# A nanobody against ribosomal protein uL10

Target, large ribosomal subunit protein uL10 from Chloroflexota (possibly one domain of it): MPITRAKKEALVADLTERSQRAQAIIFTEYRGLTVAEMTDFRRQLREKAPGSVYMVAKNTLLRLALSQAGLPVPEELLTGPTAVLFAEEDPAAAAKTLLAFAKDHELLKVKGGIVTGQIVDEAGIEALSKLPSREELLATLIATIQAPAQKLVMLLQAPQRDLILTLKAYAEQGAE

Starting nanobody (VHH): EVQLVESGGGLVQAGGSLRLSCVASGIESLLLAMAWYRQPPGNERDWVATIYFRSIIYADSVKGRFTVSRDNAKNTLYLQMNSLEPEDTATYYCWDVNNKIWGQGTLVTVSS

The site brings together several parts of the target: S19 to Q23, P91 and A92, a strand-and-loop region around V115 to V120, and a helical stretch from G124 to K130. From there a loop, L131 to S133, leads toward helical residues including L137, L141 and I145.

Residues are numbered sequentially along each chain, not by an antibody scheme. All structures and outcomes here are predicted by a model, and none is measured in an experiment. Each mutant makes one substitution in the baseline, the best design so far, and is compared with it. The first baseline is the starting nanobody, which the model cannot place on the target with confidence.

## The three binding loops

Q: The binder's L32 lies in CDR1, and its starting contacts are unknown. What does L32S do?

A: Predicted binding is essentially unchanged, and the baseline keeps its leucine. The serine only grazes target V115, T116 and L131. A small polar side chain probably offers little to this largely nonpolar patch.

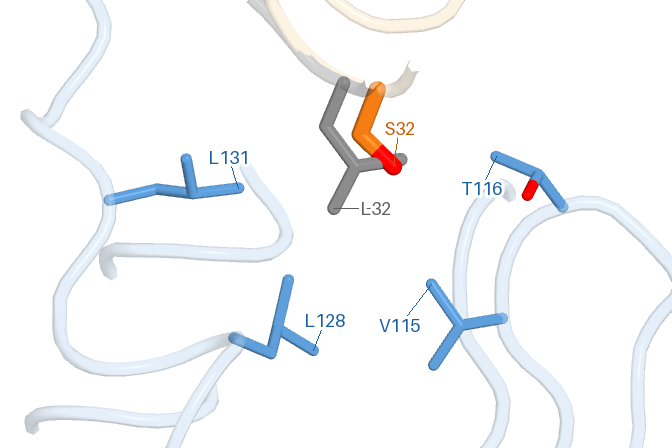
L32S with target V115, T116, L128 and L131; close-ups show the old side chain in gray, the new one in orange and target residues in blue. In every panel, a dashed line is a polar contact in that particular model; the discussion ignores those that don't recur across predictions.

Q: The binder's Y52, in CDR2, likewise has no assignable partners. How does Y52Q compare?

A: It underperforms in silico and is dropped. Glutamine trades an aromatic ring for a flexible amide, but with no reliable placement, contacts cannot explain the result.

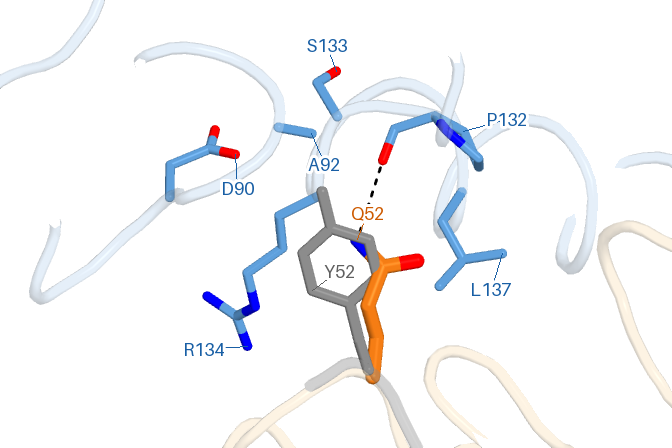
Y52Q with target D90, A92, P132, S133, R134 and L137.

Q: In CDR3, N98F replaces a small amide of unknown contacts with an aromatic ring. What follows?

A: Predicted affinity decreases, so asparagine stays. The binding geometry remains uncertain, which leaves the cause open.

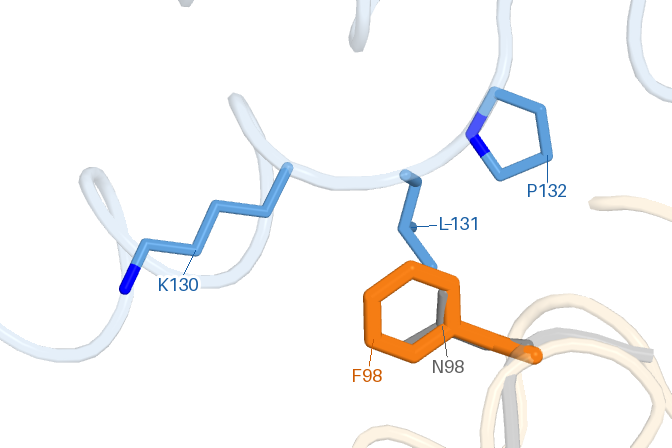
N98F beside target K130, L131 and P132.

Q: Y52A trims the CDR2 tyrosine, its partners still undefined, to a methyl group. What is the effect?

A: Predicted binding is reduced, and tyrosine is retained. Losing the ring's broad surface may be costly, though there is no trustworthy complex in which to check.

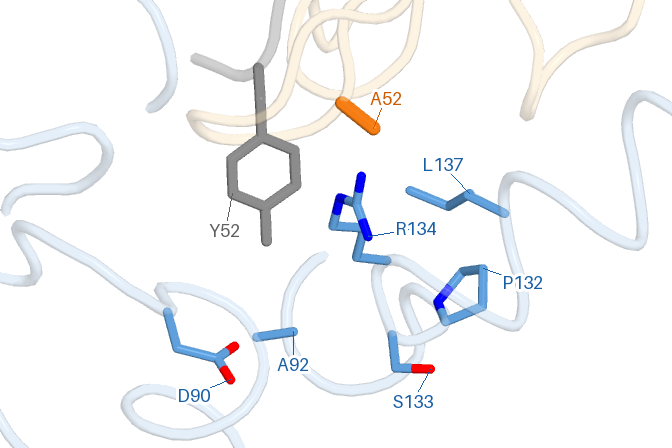
Y52A near target D90, A92, P132, S133, R134 and L137.

Q: Y52T puts a hydroxyl on a short, branched side chain at the same position. How does it fare?

A: This mutant underperforms in silico, cannot be placed reliably and is set aside. The inference is that a hydroxyl alone cannot stand in for tyrosine.

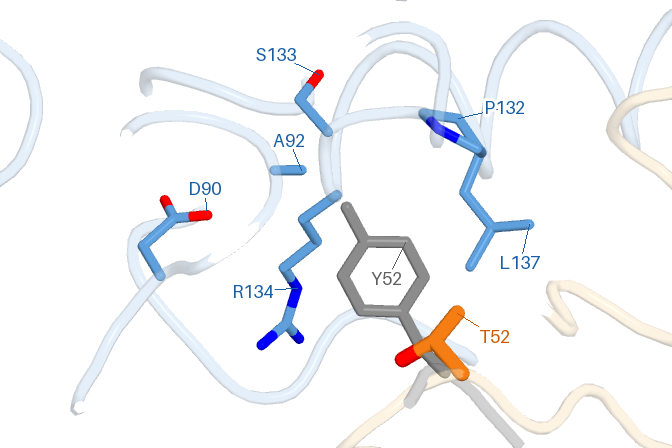
Y52T alongside target D90, A92, P132, S133, R134 and L137.

Q: Next along CDR2, the binder's F53 also lacks defined contacts. What happens with F53L?

A: Predicted binding is improved, and F53L enters the baseline. The nanobody now has a credible pose, with L53 resting against target Q23, P91, T116 and L131. Leucine remains hydrophobic but is smaller than phenylalanine, and it may fit where a rigid ring cannot.

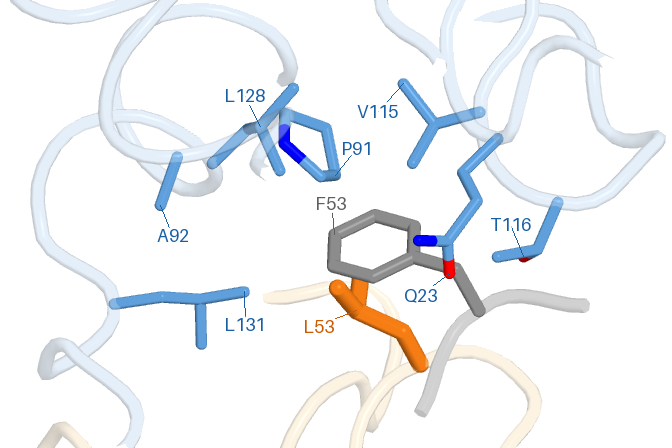
F53L among target Q23, P91, A92, V115, T116, L128 and L131.

## CDR2 and CDR3 around target L131

Q: The binder's L53 touches target Q23, P91, T116 and L131. What comes of L53G?

A: Predicted affinity decreases sharply, and leucine stays. The model can no longer settle on a pose. Glycine removes the side chain and loosens the backbone, either of which could matter. Together with F53L, this suggests a preference for a medium-sized hydrophobe.

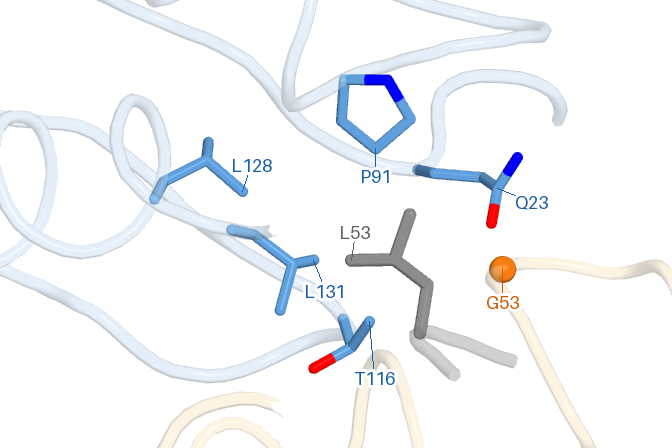
L53G with target Q23, P91, T116, L128 and L131.

Q: In this baseline, the binder's N98 lies against target K130 and L131. Does N98R change anything?

A: Predicted affinity stays about level, and the substitution is not kept. Arginine reaches target A127 as well as K130 and L131, and the pose shifts. Any benefit from its longer chain may be offset by placing a positive charge near the target's lysine.

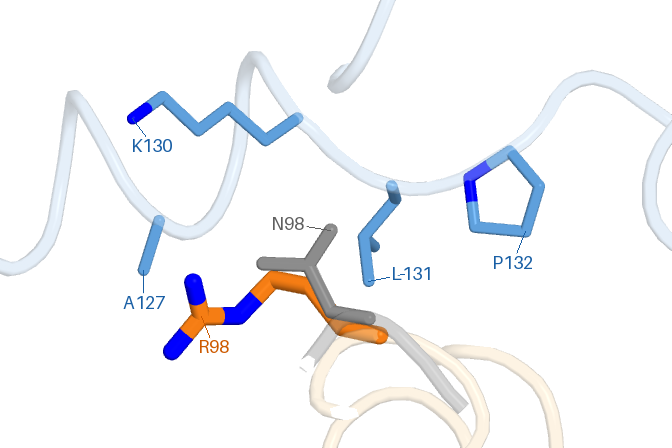
N98R with target A127, K130, L131 and P132.

Q: N98L replaces the same asparagine, next to target K130 and L131, with a nonpolar residue of similar shape. What is the result?

A: The mutant outperforms the baseline in silico, making F53L/N98L the new baseline. L98 meets target A127, K130 and L131, while the binder's framework residue N72 gains a hydrogen bond to the backbone of target T116. Arginine touches the same partners, so the difference probably lies in chemistry. Leucine can cover the alanine, the leucine and the hydrocarbon stem of the lysine without bringing a charge.

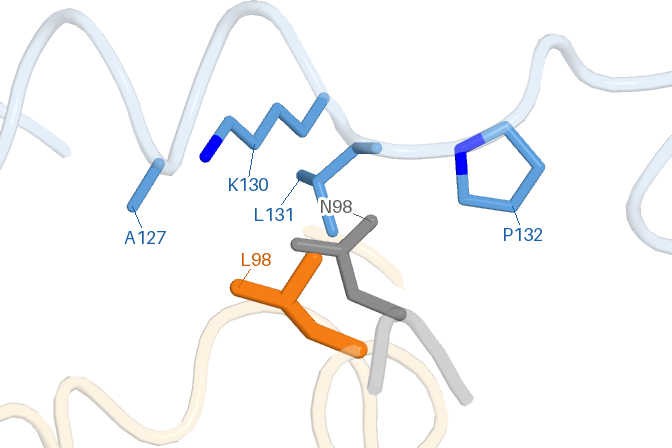
N98L with target A127, K130, L131 and P132.

## CDR2 and the target backbone

Q: The binder's Y52 now leans on target L131 and L137 and hydrogen-bonds to the backbone of P132. What does Y52F, which removes only the hydroxyl, do?

A: Predicted binding is reduced, so tyrosine remains. The ring still contacts target L131, P132 and L137, but the hydrogen bond is gone. The binder's N72 also moves its hydrogen bond from the target's T116 backbone to Q118. Since glutamine, alanine and threonine fall short too, this position likely needs both a ring for packing and a hydroxyl held at the ring's far end.

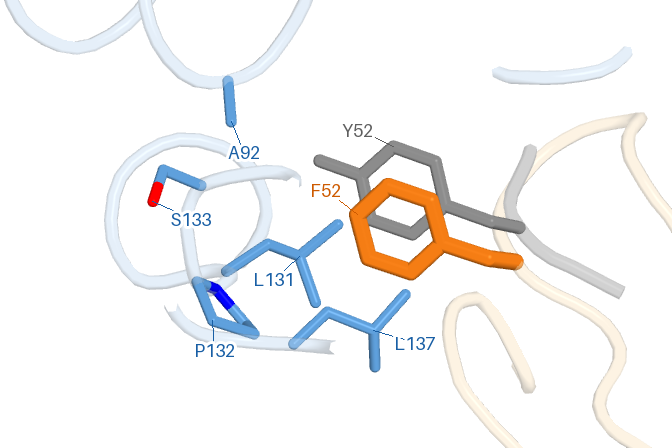
Y52F near target A92, L131, P132, S133 and L137.

Q: The binder's R54 hydrogen-bonds to the backbone of target R21 and A22. It also rests on target Q23 and bonds to it through its own backbone. How does R54M compare?

A: It performs about equally in silico, and arginine is retained. Methionine lies against target Q23 and T116 without those hydrogen bonds. The nanobody repositions, and its N72 switches from the target's T116 backbone to Q118. New packing may compensate, or the arginine's bonds may be worth little once competition with water is counted.

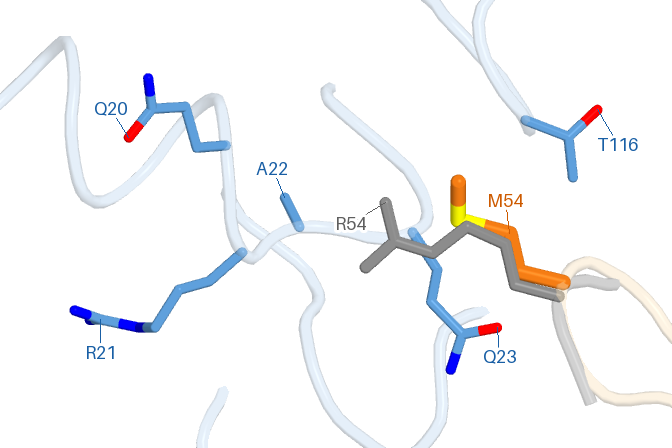
R54M beside target Q20, R21, A22, Q23 and T116.

## CDR1 and the target's strand and helix

Q: The binder's L32 now contacts target L128 and L131. What is the effect of L32F?

A: Predicted affinity increases, and the baseline becomes L32F/F53L/N98L. Phenylalanine keeps both partners and adds target V115 and A127. The pose adjusts, and the binder's W47 loses contact with target L141. The larger ring plausibly fills the nonpolar space between strand and helix well enough to outweigh that loss. The neutral result for L32S comes from a baseline with no settled pose, where this position may have had little packing to lose.

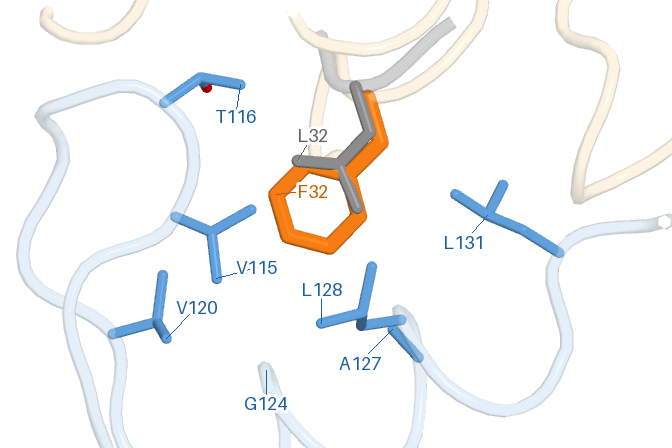
L32F among target V115, T116, V120, G124, A127, L128 and L131.

Q: Also in CDR1, L30 brushes target Q118, G124 and A127. What does L30M bring?

A: Predicted binding is effectively unchanged, and the baseline stands. Methionine skims target Q118, V120 and G124, and a shift in pose returns the binder's W47 to target L141. Neither side chain at position 30 engages closely, which may be why the exchange matters little.

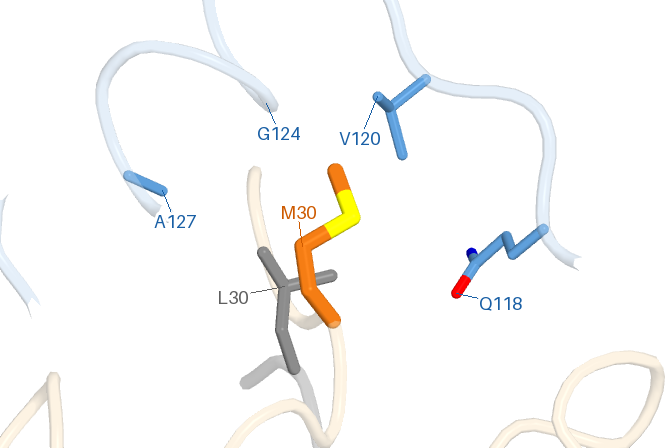
L30M with target Q118, V120, G124 and A127.

Q: The binder's F32 sits against target V115, A127, L128 and L131. How does F32R fare?

A: It underperforms in silico by a wide margin, and phenylalanine is kept. No dependable pose remains from which to read contacts. A likely cause is the cost of burying a charge among nonpolar side chains, a penalty that the small, neutral serine would not face.

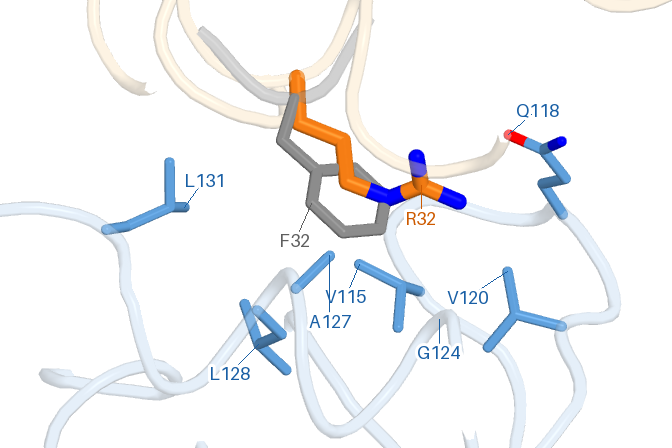
F32R laid onto the baseline's pose, with target V115, Q118, V120, G124, A127, L128 and L131.

## CDR3 and the flank of CDR2

Q: The binder's L98 covers target A127, K130 and L131. What happens with L98M?

A: Predicted affinity decreases, so leucine stays. The pose moves, and methionine holds only target L131. Hydrophobicity alone seems insufficient, as N98F also suggests in the starting design. Leucine's compact, branched shape may match this surface better than a flexible chain or a ring.

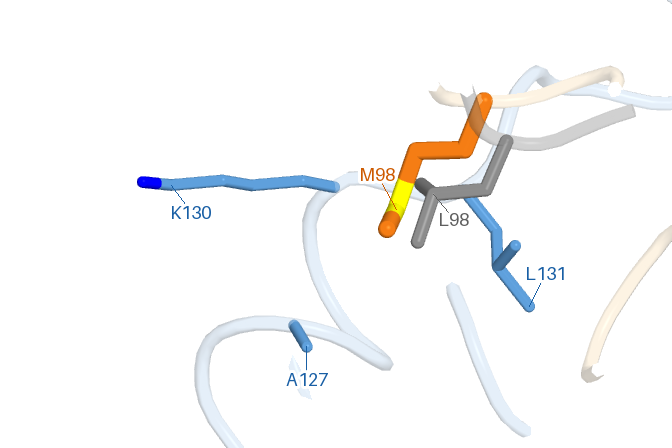
L98M beside target A127, K130 and L131.

Q: The binder's S55, in CDR2, makes no persistent contact with the target. What does S55Q do?

A: Predicted binding is about the same, and serine is retained. In a shifted pose, glutamine lies against target R134 and hydrogen-bonds to it. Ordering two flexible side chains and displacing their water may cost as much as the bond returns.

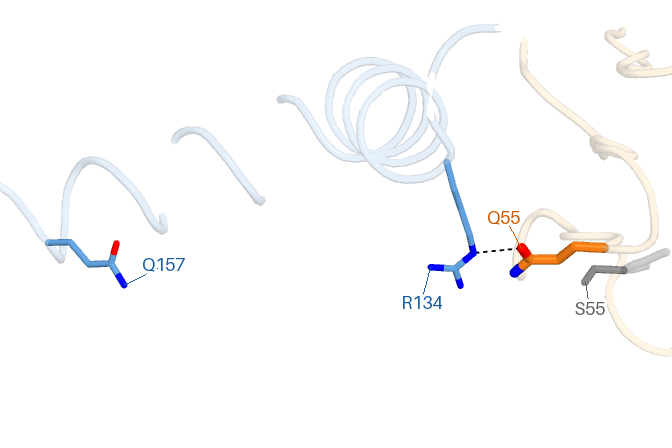
S55Q with target R134 and Q157.

## The interface as a whole

The best design overall is L32F/F53L/N98L: EVQLVESGGGLVQAGGSLRLSCVASGIESLLFAMAWYRQPPGNERDWVATIYLRSIIYADSVKGRFTVSRDNAKNTLYLQMNSLEPEDTATYYCWDVLNKIWGQGTLVTVSS

Its predicted binding is greatly improved over the start, and the model has moderate confidence in its interface.

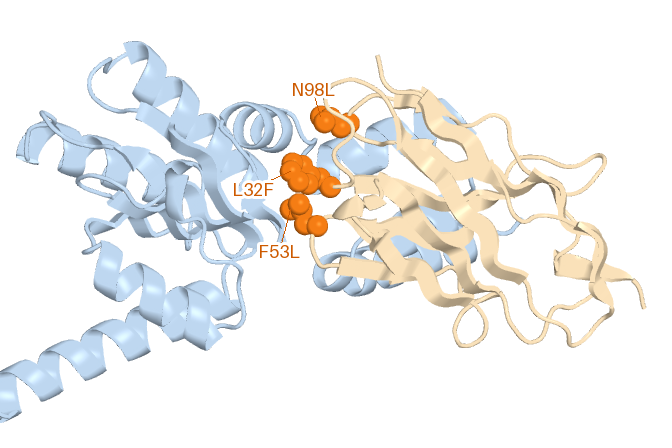
The whole final complex, with the target in pale blue, the binder in pale orange and the side chains that differ from the start as orange spheres.

The predictions favor a binder that surrounds target L131 with well-fitted, largely nonpolar side chains from all three CDRs. Position 32 does best with phenylalanine, which also spans target V115, A127 and L128. Leucine is preferred at 53, facing target P91, T116 and L128, and at 98, facing target A127 and K130. Position 52 favors tyrosine, whose ring reaches target L137 and whose hydroxyl bonds to the P132 backbone.

Other modelled contacts surround this core, though no mutant tests them directly. The binder's V97 meets target P132 and L137. In its framework, Y37 meets target L141 and I145, N72 meets target Q118, and W102 meets target T144. Binder positions 30, 54 and 55 each tolerate the one alternative tried, even where hydrogen bonds are lost or gained.

The predictions argue against arginine at 32, glycine or phenylalanine at 53, methionine or phenylalanine at 98, and removing either the ring or the hydroxyl at 52. They favor matching the size and shape of each hydrophobe to its patch while preserving the tyrosine's bond to the target backbone.